Tuning a minibinder for a nuclear transport factor 2 family protein

The target is a nuclear transport factor 2 family protein from Gammaproteobacteria: MDVSQTLIDLEMELVSPLARASVERIDALLSEGFEECGSSGKVITKADVMKAGGSIPEYSLSDFSVQMLGEGAALVKYRANTQGQNSYRSSVWVNYGNRWQMLHHQSTALPSDV

The starting binder is: SEREEAYELAEEVALALRKYDAKGGKASEEVRKELAEKLKRIAKFFPDNYYFTNLFWSLATALEKGSKETLGEIAESLIEIMEDAGIPLKGLQ

Predicted structure:
Amino acid sequence: MDVSQTLIDLEMELVSPLARASVERIDALLSEGFEECGSSGKVITKADVMKAGGSIPEYSLSDFSVQMLGEGAALVKYRANTQGQNSYRSSVWVNYGNRWQMLHHQSTALPSDV
Amino acid sequence: SEREEAYELAEEVALALRKYDAKGGKASEEVRKELAEKLKRIAKFFPDNYYFTNLFWSLATALEKGSKETLGEIAESLIEIMEDAGIPLKGLQ
Repeated sequence: MDVSQTLIDLEMELVSPLARASVERIDALLSEGFEECGSSGKVITKADVMKAGGSIPEYSLSDFSVQMLGEGAALVKYRANTQGQNSYRSSVWVNYGNRWQMLHHQSTALPSDV
Repeated sequence: SEREEAYELAEEVALALRKYDAKGGKASEEVRKELAEKLKRIAKFFPDNYYFTNLFWSLATALEKGSKETLGEIAESLIEIMEDAGIPLKGLQ
């Protein structure tokens, strides 16, 4: 499986009910330096995520773009829809020799398409 | 604006929860479902991958399916989450 498809599959896994029900799987997919930021403007760390629990809505992801940044680093961009809300997202993934882990996630809310 | 809508929804839910808590701590299934849906709508204003979405959906789940928390405790959690999200509910703190 090529790296692009592997990363797309991992992005889809991260929003799946099965993965979100598994603290161990989410922990494995996030690097220790993981941070994310969305419309709140708050920088959220891996420790914050691990404390928040696993309840989430269902997501639909589309329009993937994968750009290799060098050996063991990639930028993944895509659109997400959840409950009618659209967003554009980017994630930086790193692989230090074992597995791919998400280092950073950025989300921008998109205007309603209604 | 989206900030104003999030503020108004969160204020409405927190006030309703405090009201039902004060009246004996129970709300009908219909009321719990209505308030839970509003919490899920608030989550839409904070598209992230994990943190705020999880928090709002967890409160909604607590209302719909029950939990150890009282309605008042859920209200106070909502107020705290909104402060963390940068939209403090100033009249309720």

All structures and binding outcomes here come from computational prediction, and none has been measured.

Q: Is the binder's P47L variant predicted to bind better than, worse than or the same as the starting design?

A: Worse, so the start remains the running best. Binder Pro47, in a loop, rests against target Ala109 and hydrogen bonds through its backbone to target Ser107. With leucine, the binder cannot be placed reliably on the target. The loop may lack room for a bulkier side chain.

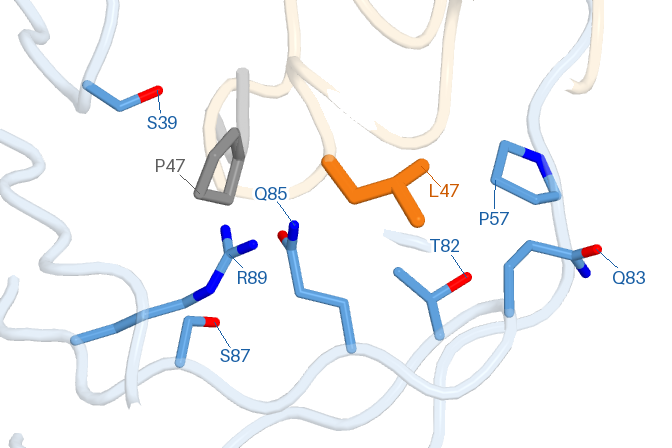
P47L near target Gln85 and Arg89, with the old side chain gray, the new one orange and target residues blue. In every panel, a dashed line is a polar contact in that particular model; the text goes by what most predictions agree on, which may be fewer bonds.

Q: How does Y50I+F52T affect the predicted favourability of binding?

A: It goes down. In the binder's third helix, Tyr50 touches target Leu14, Arg20, Leu30, Phe34, Glu36 and Val49, while Phe52 lies against target Ser40, Lys42 and Ile44. The variant yields no dependable complex. Lost aromatic packing is a plausible cause, but neither mutation can be blamed alone.

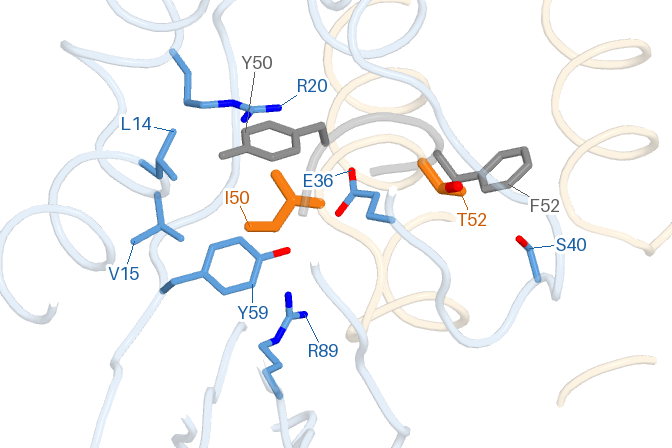
Y50I+F52T with target Leu14, Arg20, Glu36 and Ser40.

Q: Does F46I hurt or help predicted binding?

A: It hurts. Binder Phe46, at the end of the second helix, only grazes target Ser39 and Ser40, yet isoleucine leaves the binding arrangement uncertain. Such light contacts do not explain the loss.

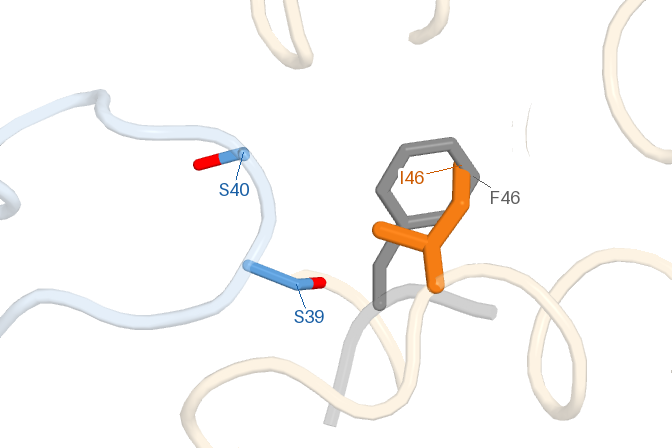
F46I beside target Ser39 and Ser40.

Q: Does Y50T weaken or strengthen the modelled association with the target?

A: It strengthens it greatly and becomes the running best. Tyrosine's broad packing and its backbone hydrogen bond to target Glu36 give way to a threonine that touches target Arg20 and Tyr59 and hydrogen bonds to target Tyr59 and Arg89. Binder Asp48 gains hydrogen bonds to target Ser39 and Ser107, while binder Lys44 and Phe45 lose theirs. A small polar residue seems to let the neighbouring loop settle more favourably.

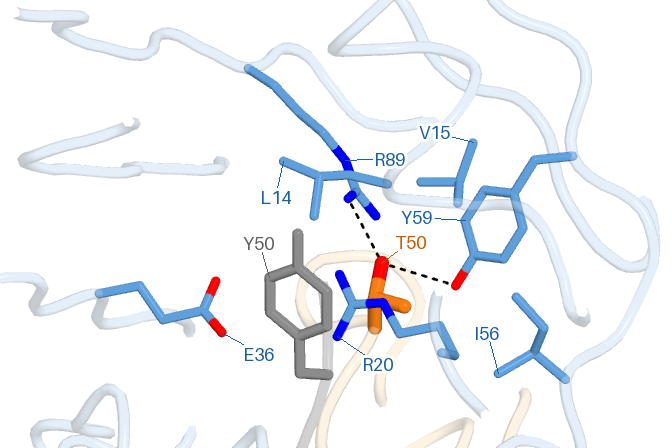
Y50T among target Arg20, Glu36, Tyr59 and Arg89.

Q: What would you expect S58T to do to binding strength, if anything?

A: Probably nothing, so the running best stands. Ser58, in the binder's third helix, hydrogen bonds to the backbone of target Ala52, and threonine preserves both the hydroxyl and the bond. Small losses elsewhere, including binder Thr50's contact with target Arg20, carry no evident cost.

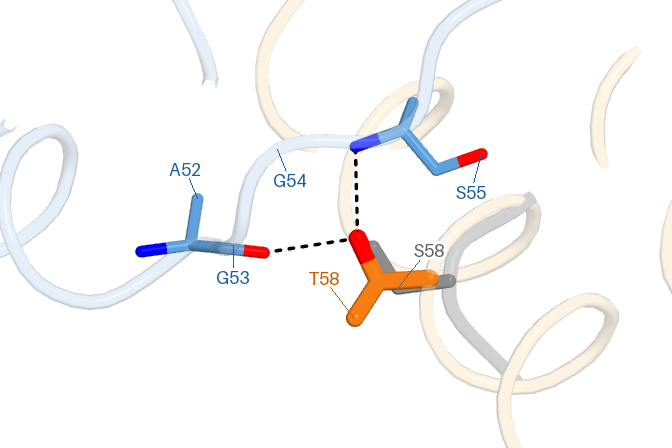
S58T beside target Ala52 and Ser55.

Q: Would swapping the running best for its K40Y variant improve predicted binding?

A: No, it is a large setback. Lys40, in the binder's second helix, hydrogen bonds through its backbone to target Gln83. With tyrosine, no convincing complex emerges. Since tyrosine offers the same backbone, that contact alone does not account for the result.

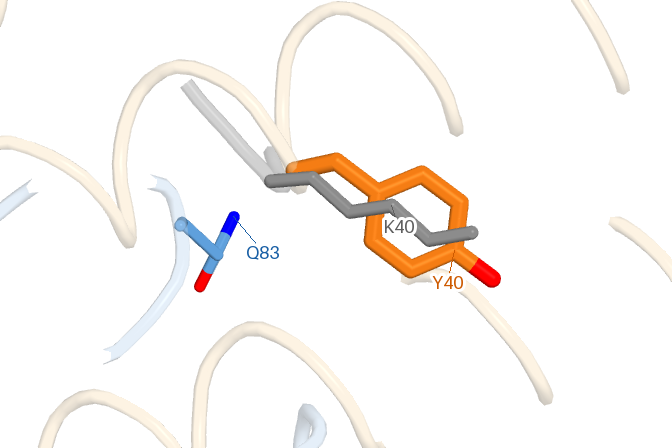
K40Y near target Gln83.

Q: Is N54R+A85S predicted to bind better than, worse than or the same as the running best?

A: Far worse. Binder Asn54, in the third helix, fits against target Ala52 and Ile56 and hydrogen bonds to the backbone of target Gly53 and Ser55. Binder Ala85, in the fourth helix, merely brushes target Ser40. The variant has no reliable placement. Arginine may be too long to sit so close to the target's backbone, though its effect is not isolated.

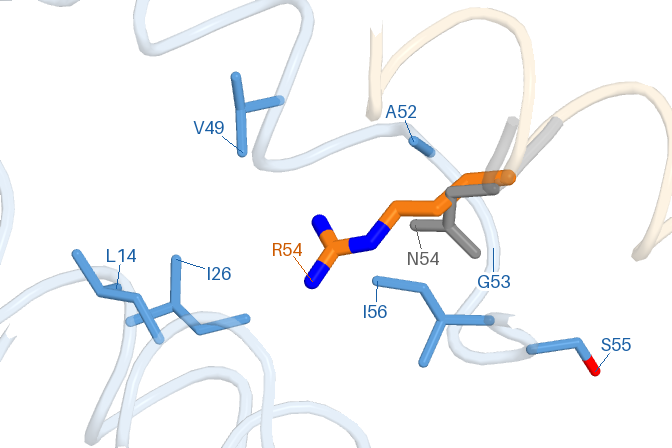
N54R with target Ala52, Gly53, Ser55 and Ile56.

Q: How is the computed favourability of binding affected by Y51I?

A: It falls sharply. Tyr51, in the binder's third helix, spreads over target Ile44, Asp48, Val49 and Ala52, and the isoleucine variant finds no clear binding position. Being hydrophobic is apparently not enough here: a short, branched side chain probably cannot cover the patch as a flat ring does.

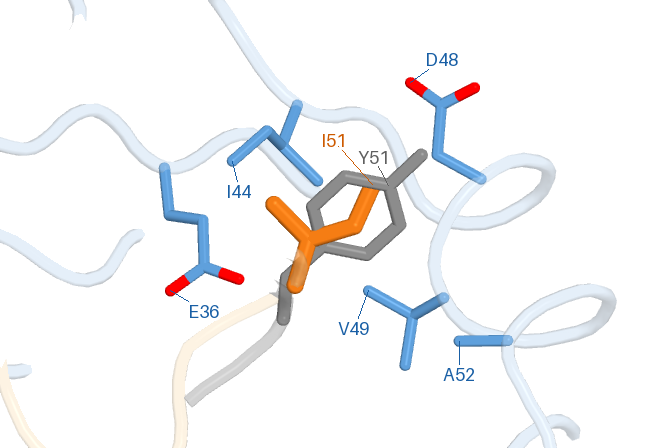
Y51I overlaid on the earlier design's pose, with target Ile44, Asp48, Val49 and Ala52.

Q: Is T50M expected to hurt or help binding?

A: It hurts badly. Methionine lacks the hydroxyl that lets binder Thr50 hydrogen bond to target Tyr59 and Arg89, and the modelled complex becomes unreliable. Together with threonine's advantage over tyrosine, this suggests a site that prefers something both small and polar.

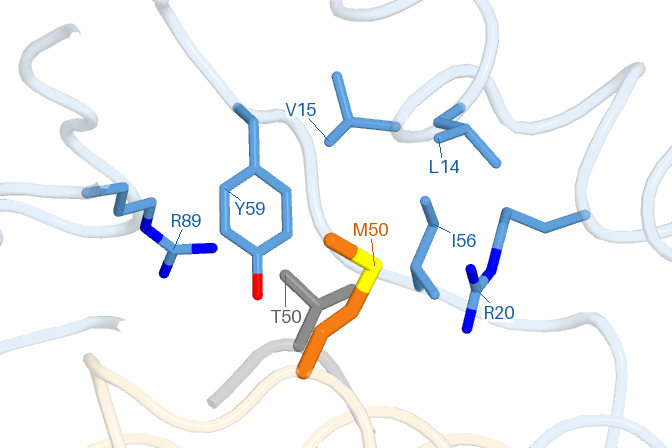
T50M among target Arg20, Tyr59 and Arg89.

Q: Does P47A+S58T weaken or strengthen the predicted association?

A: It strengthens it, and both mutations join Y50T in the running best. Binder Ala47 keeps proline's contact with target Gln85 and backbone hydrogen bond to target Arg89, but leaves target Ala109. Binder Thr58 now bonds to the backbone of target Ser55 as well as Ala52, and binder Asp48 gains a backbone bond to target Arg89. Because S58T alone is neutral, alanine probably contributes, by itself or with threonine, perhaps by freeing the loop from proline's rigid ring.

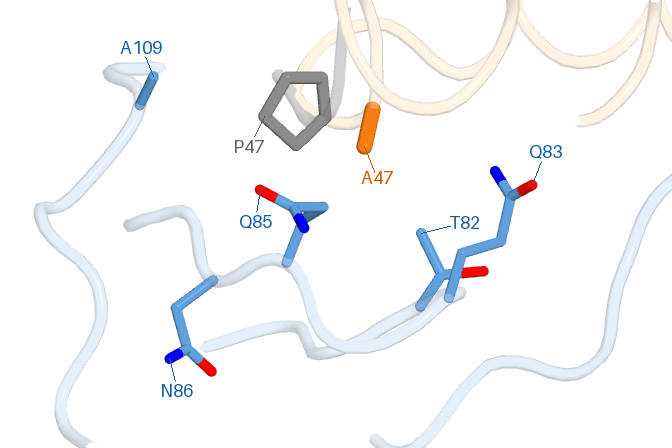
P47A near target Gln85 and Ala109.

Q: What, if anything, would you expect K44R to do to binding strength?

A: Probably nothing, and it is not kept. Lys44, in the binder's second helix, leans on target Gln83. Arginine retains the charge and the contact and adds a hydrogen bond to that residue's backbone. An extra bond need not bring a gain, possibly because it only replaces one made with water.

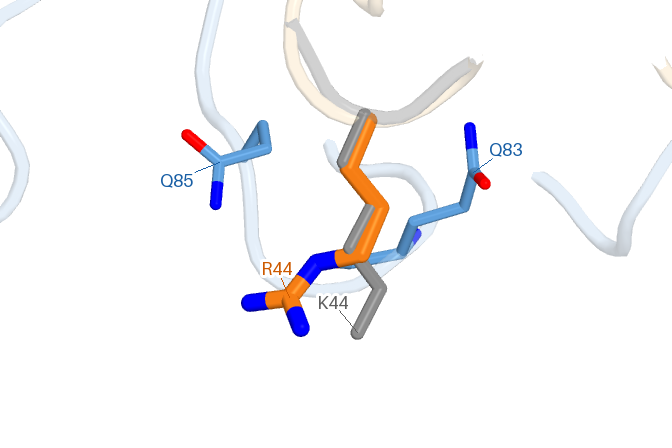
K44R beside target Gln83 and Gln85.

Q: Would adopting N54V improve modelled binding?

A: No, it is a lateral change, and binder Asn54 stays. Valine gives up the hydrogen bonds to the backbone of target Gly53 and Ser55 but nestles against target Ala52, Gly53 and Ile56. Binder Thr58 gains a bond to the backbone of target Gly54, while binder Thr50 loses touch with target Arg20 and Tyr59. The gains and losses appear to cancel.

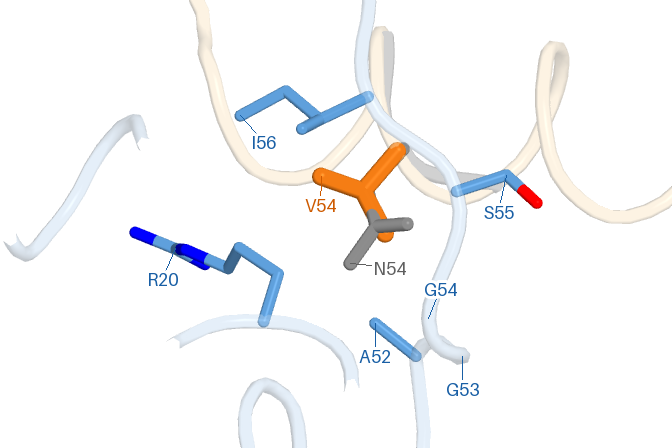
N54V with target Ala52, Gly53 and Ile56.

Q: For predicted binding, is T50L+N54L better than, worse than or the same as the running best?

A: Far worse. Leucine side chains cannot reproduce binder Thr50's hydrogen bonds to target Tyr59 and Arg89, or binder Asn54's to the target backbone, and no trustworthy complex results. The outcomes of T50M and N54V make position 50 the likelier cause, but leucine at 54 could also be too large.

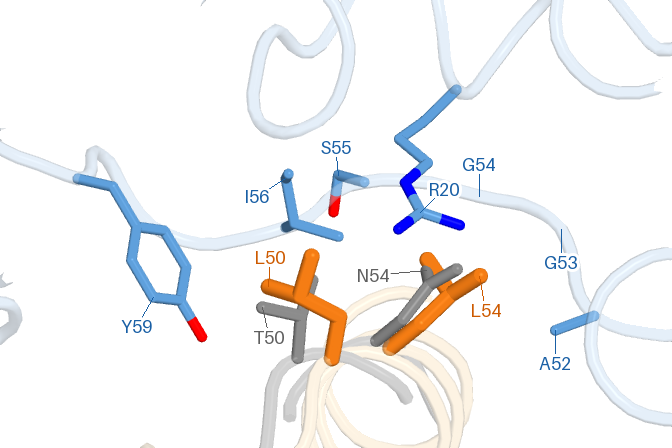
T50L+N54L with target Arg20, Ala52, Ile56 and Tyr59.

Q: What happens to the predicted favourability of binding with T58L?

A: It drops steeply. Binder Thr58 hydrogen bonds to the backbone of target Ala52 and Ser55, whereas leucine only rests against Ser55. Binder Asn54 also loses contact with target Ala52. This glycine-rich stretch of the target seems to want a small hydroxyl-bearing partner for its backbone, which serine and threonine both provide.

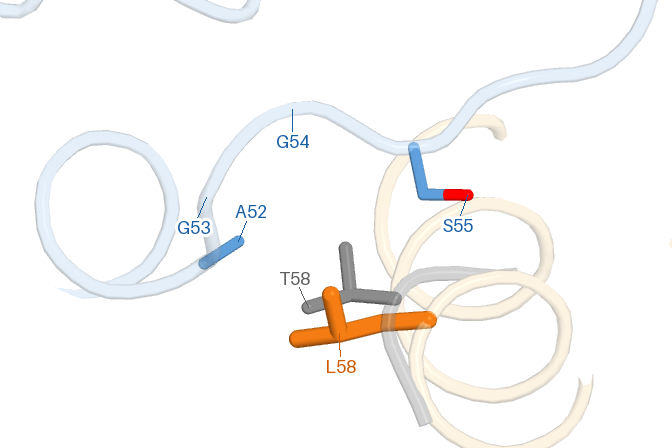
T58L beside target Ala52, Gly53, Gly54 and Ser55.

Q: Does N49E hurt or help computed binding?

A: It helps, and it is added to the running best. Binder Asn49, in the loop, hardly reaches target Cys37, Gly38, Ile44 and Arg89. Glutamate settles against target Gly38 and Ser40, hydrogen bonding to their backbones and to the serine's side chain, and binder Asp48 gains a bond to target Ser107. The longer side chain probably brings its carboxylate within range of the amide and hydroxyl donors of this target loop.

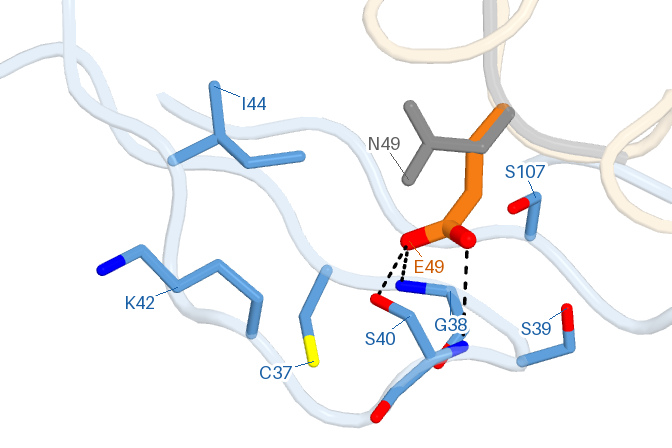
N49E with target Gly38, Ser39 and Ser40.

Q: Does K44I weaken or strengthen the predicted association?

A: It does neither, and binder Lys44 stays. Isoleucine touches target Gln83 just as lysine does, so the positive charge looks dispensable. Elsewhere, target Tyr59 trades its hydrogen bond with binder Thr50 for one with the backbone of binder Ala47, and binder Glu49 gains a bond to target Ser39.

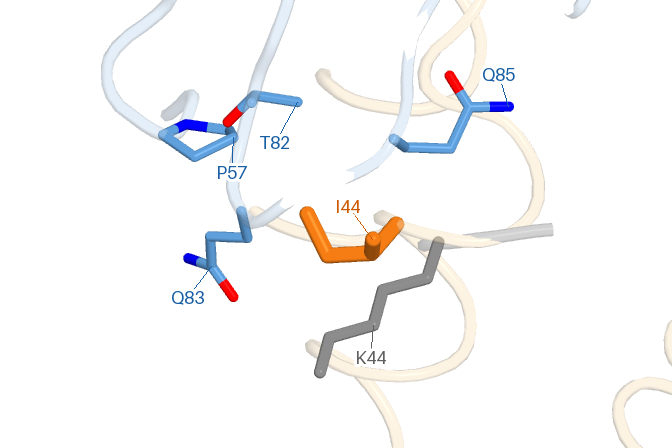
K44I near target Gln83 and Gln85.

Q: What effect, if any, would you expect K44Q to have on binding strength?

A: Probably none, leaving the running best unchanged. Glutamine maintains the contact with target Gln83, and binder Glu49 again picks up a hydrogen bond to target Ser39. Charged, polar and hydrophobic residues fare alike at binder position 44, which suggests a tolerant edge of the interface.

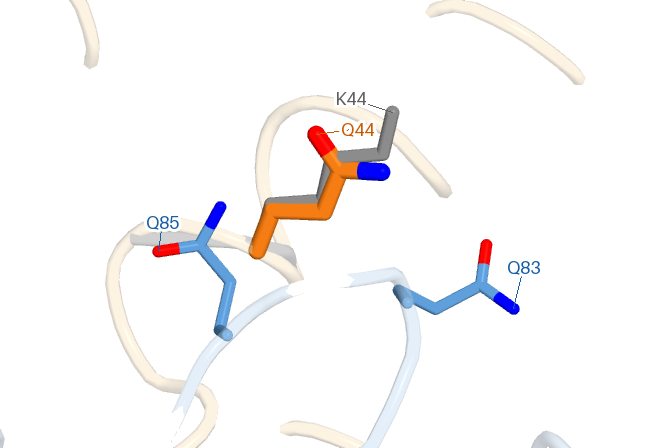
K44Q beside target Gln83 and Gln85.

Q: Would replacing the running best with its E49S+T53I variant improve predicted binding?

A: No, it is a setback. Binder Ser49 loses glutamate's hydrogen bonds to target Gly38 and Ser40 and only skims target Ile44 and Arg89. Binder Asp48 also loses bonds to target Arg89 and Ser107. In the third helix, binder Ile53 meets target Pro57 as threonine does. The contacts point to serine's short reach, although the mutations are not tested separately.

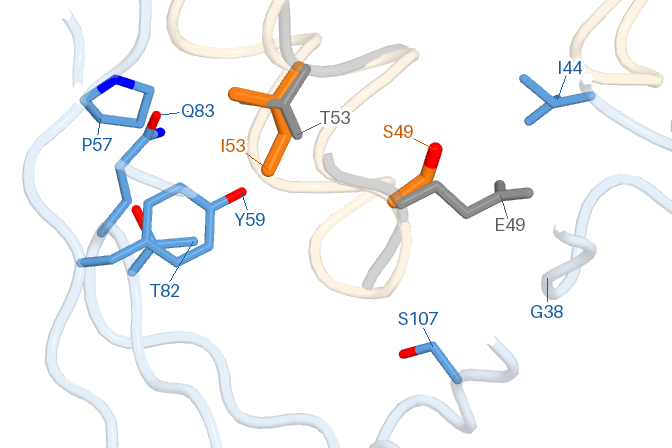
E49S+T53I with target Gly38, Ile44 and Pro57.

Q: Is A47L+Y51R predicted to bind better than, worse than or the same as the running best?

A: Far worse. Binder Arg51 still touches target Ile44 and Asp48 but loses tyrosine's hold on target Val49 and Ala52. Binder Leu47 adds contacts with target Thr82 and Tyr59, while binder Thr50 parts from that tyrosine. A charged residue probably suits the largely hydrophobic patch poorly, and leucine may shift the loop. Either could contribute, since Y51I and P47L also fare worse.

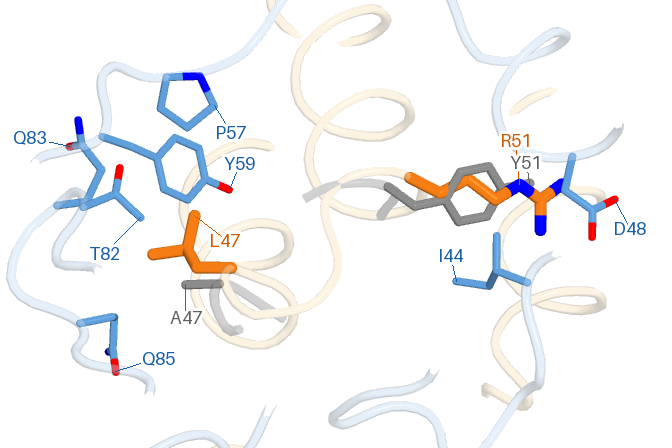
A47L+Y51R with target Ile44, Asp48, Tyr59 and Thr82.

The best design overall carries P47A+N49E+Y50T+S58T and is predicted to bind far better than the start, in a confidently modelled complex. Its sequence is: SEREEAYELAEEVALALRKYDAKGGKASEEVRKELAEKLKRIAKFFADETYFTNLFWTLATALEKGSKETLGEIAESLIEIMEDAGIPLKGLQ

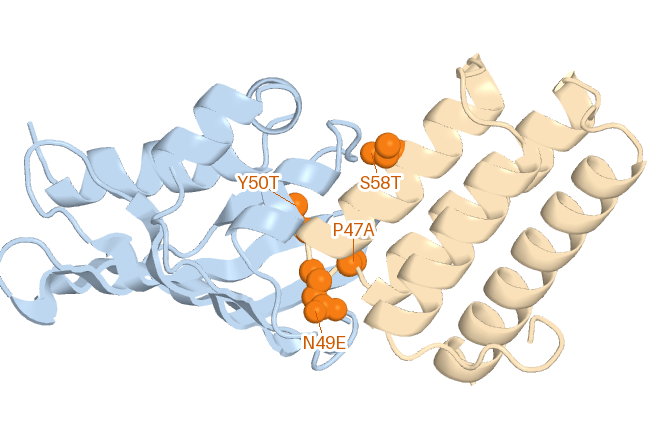
The final complex, with the target pale blue, the binder pale orange and side chains that differ from the start as orange spheres.

The predictions favour an interface carried by the binder's third helix and the loop before it. In that loop, they favour a small alanine at 47, followed by Asp48 and Glu49, whose carboxylates accept hydrogen bonds from the target's Gly38 to Ser40 stretch. In the helix, they favour threonine at 50, facing target Arg89 and Tyr59, and an aromatic ring at 51, over target Ile44, Val49 and Ala52. Binder position 54 takes a compact asparagine or valine, and 58 needs a small hydroxyl-bearing residue to meet the target's backbone. Binder Phe52 and Trp57 add aromatic packing, though neither is tested alone, while position 44 tolerates varied side chains.

The predictions argue against bulky residues at binder positions 47, 50 and 58, short ones at 49, and removing the ring at 51. They also favour leaving binder Lys40 and Phe46 in place, for reasons the contacts do not reveal.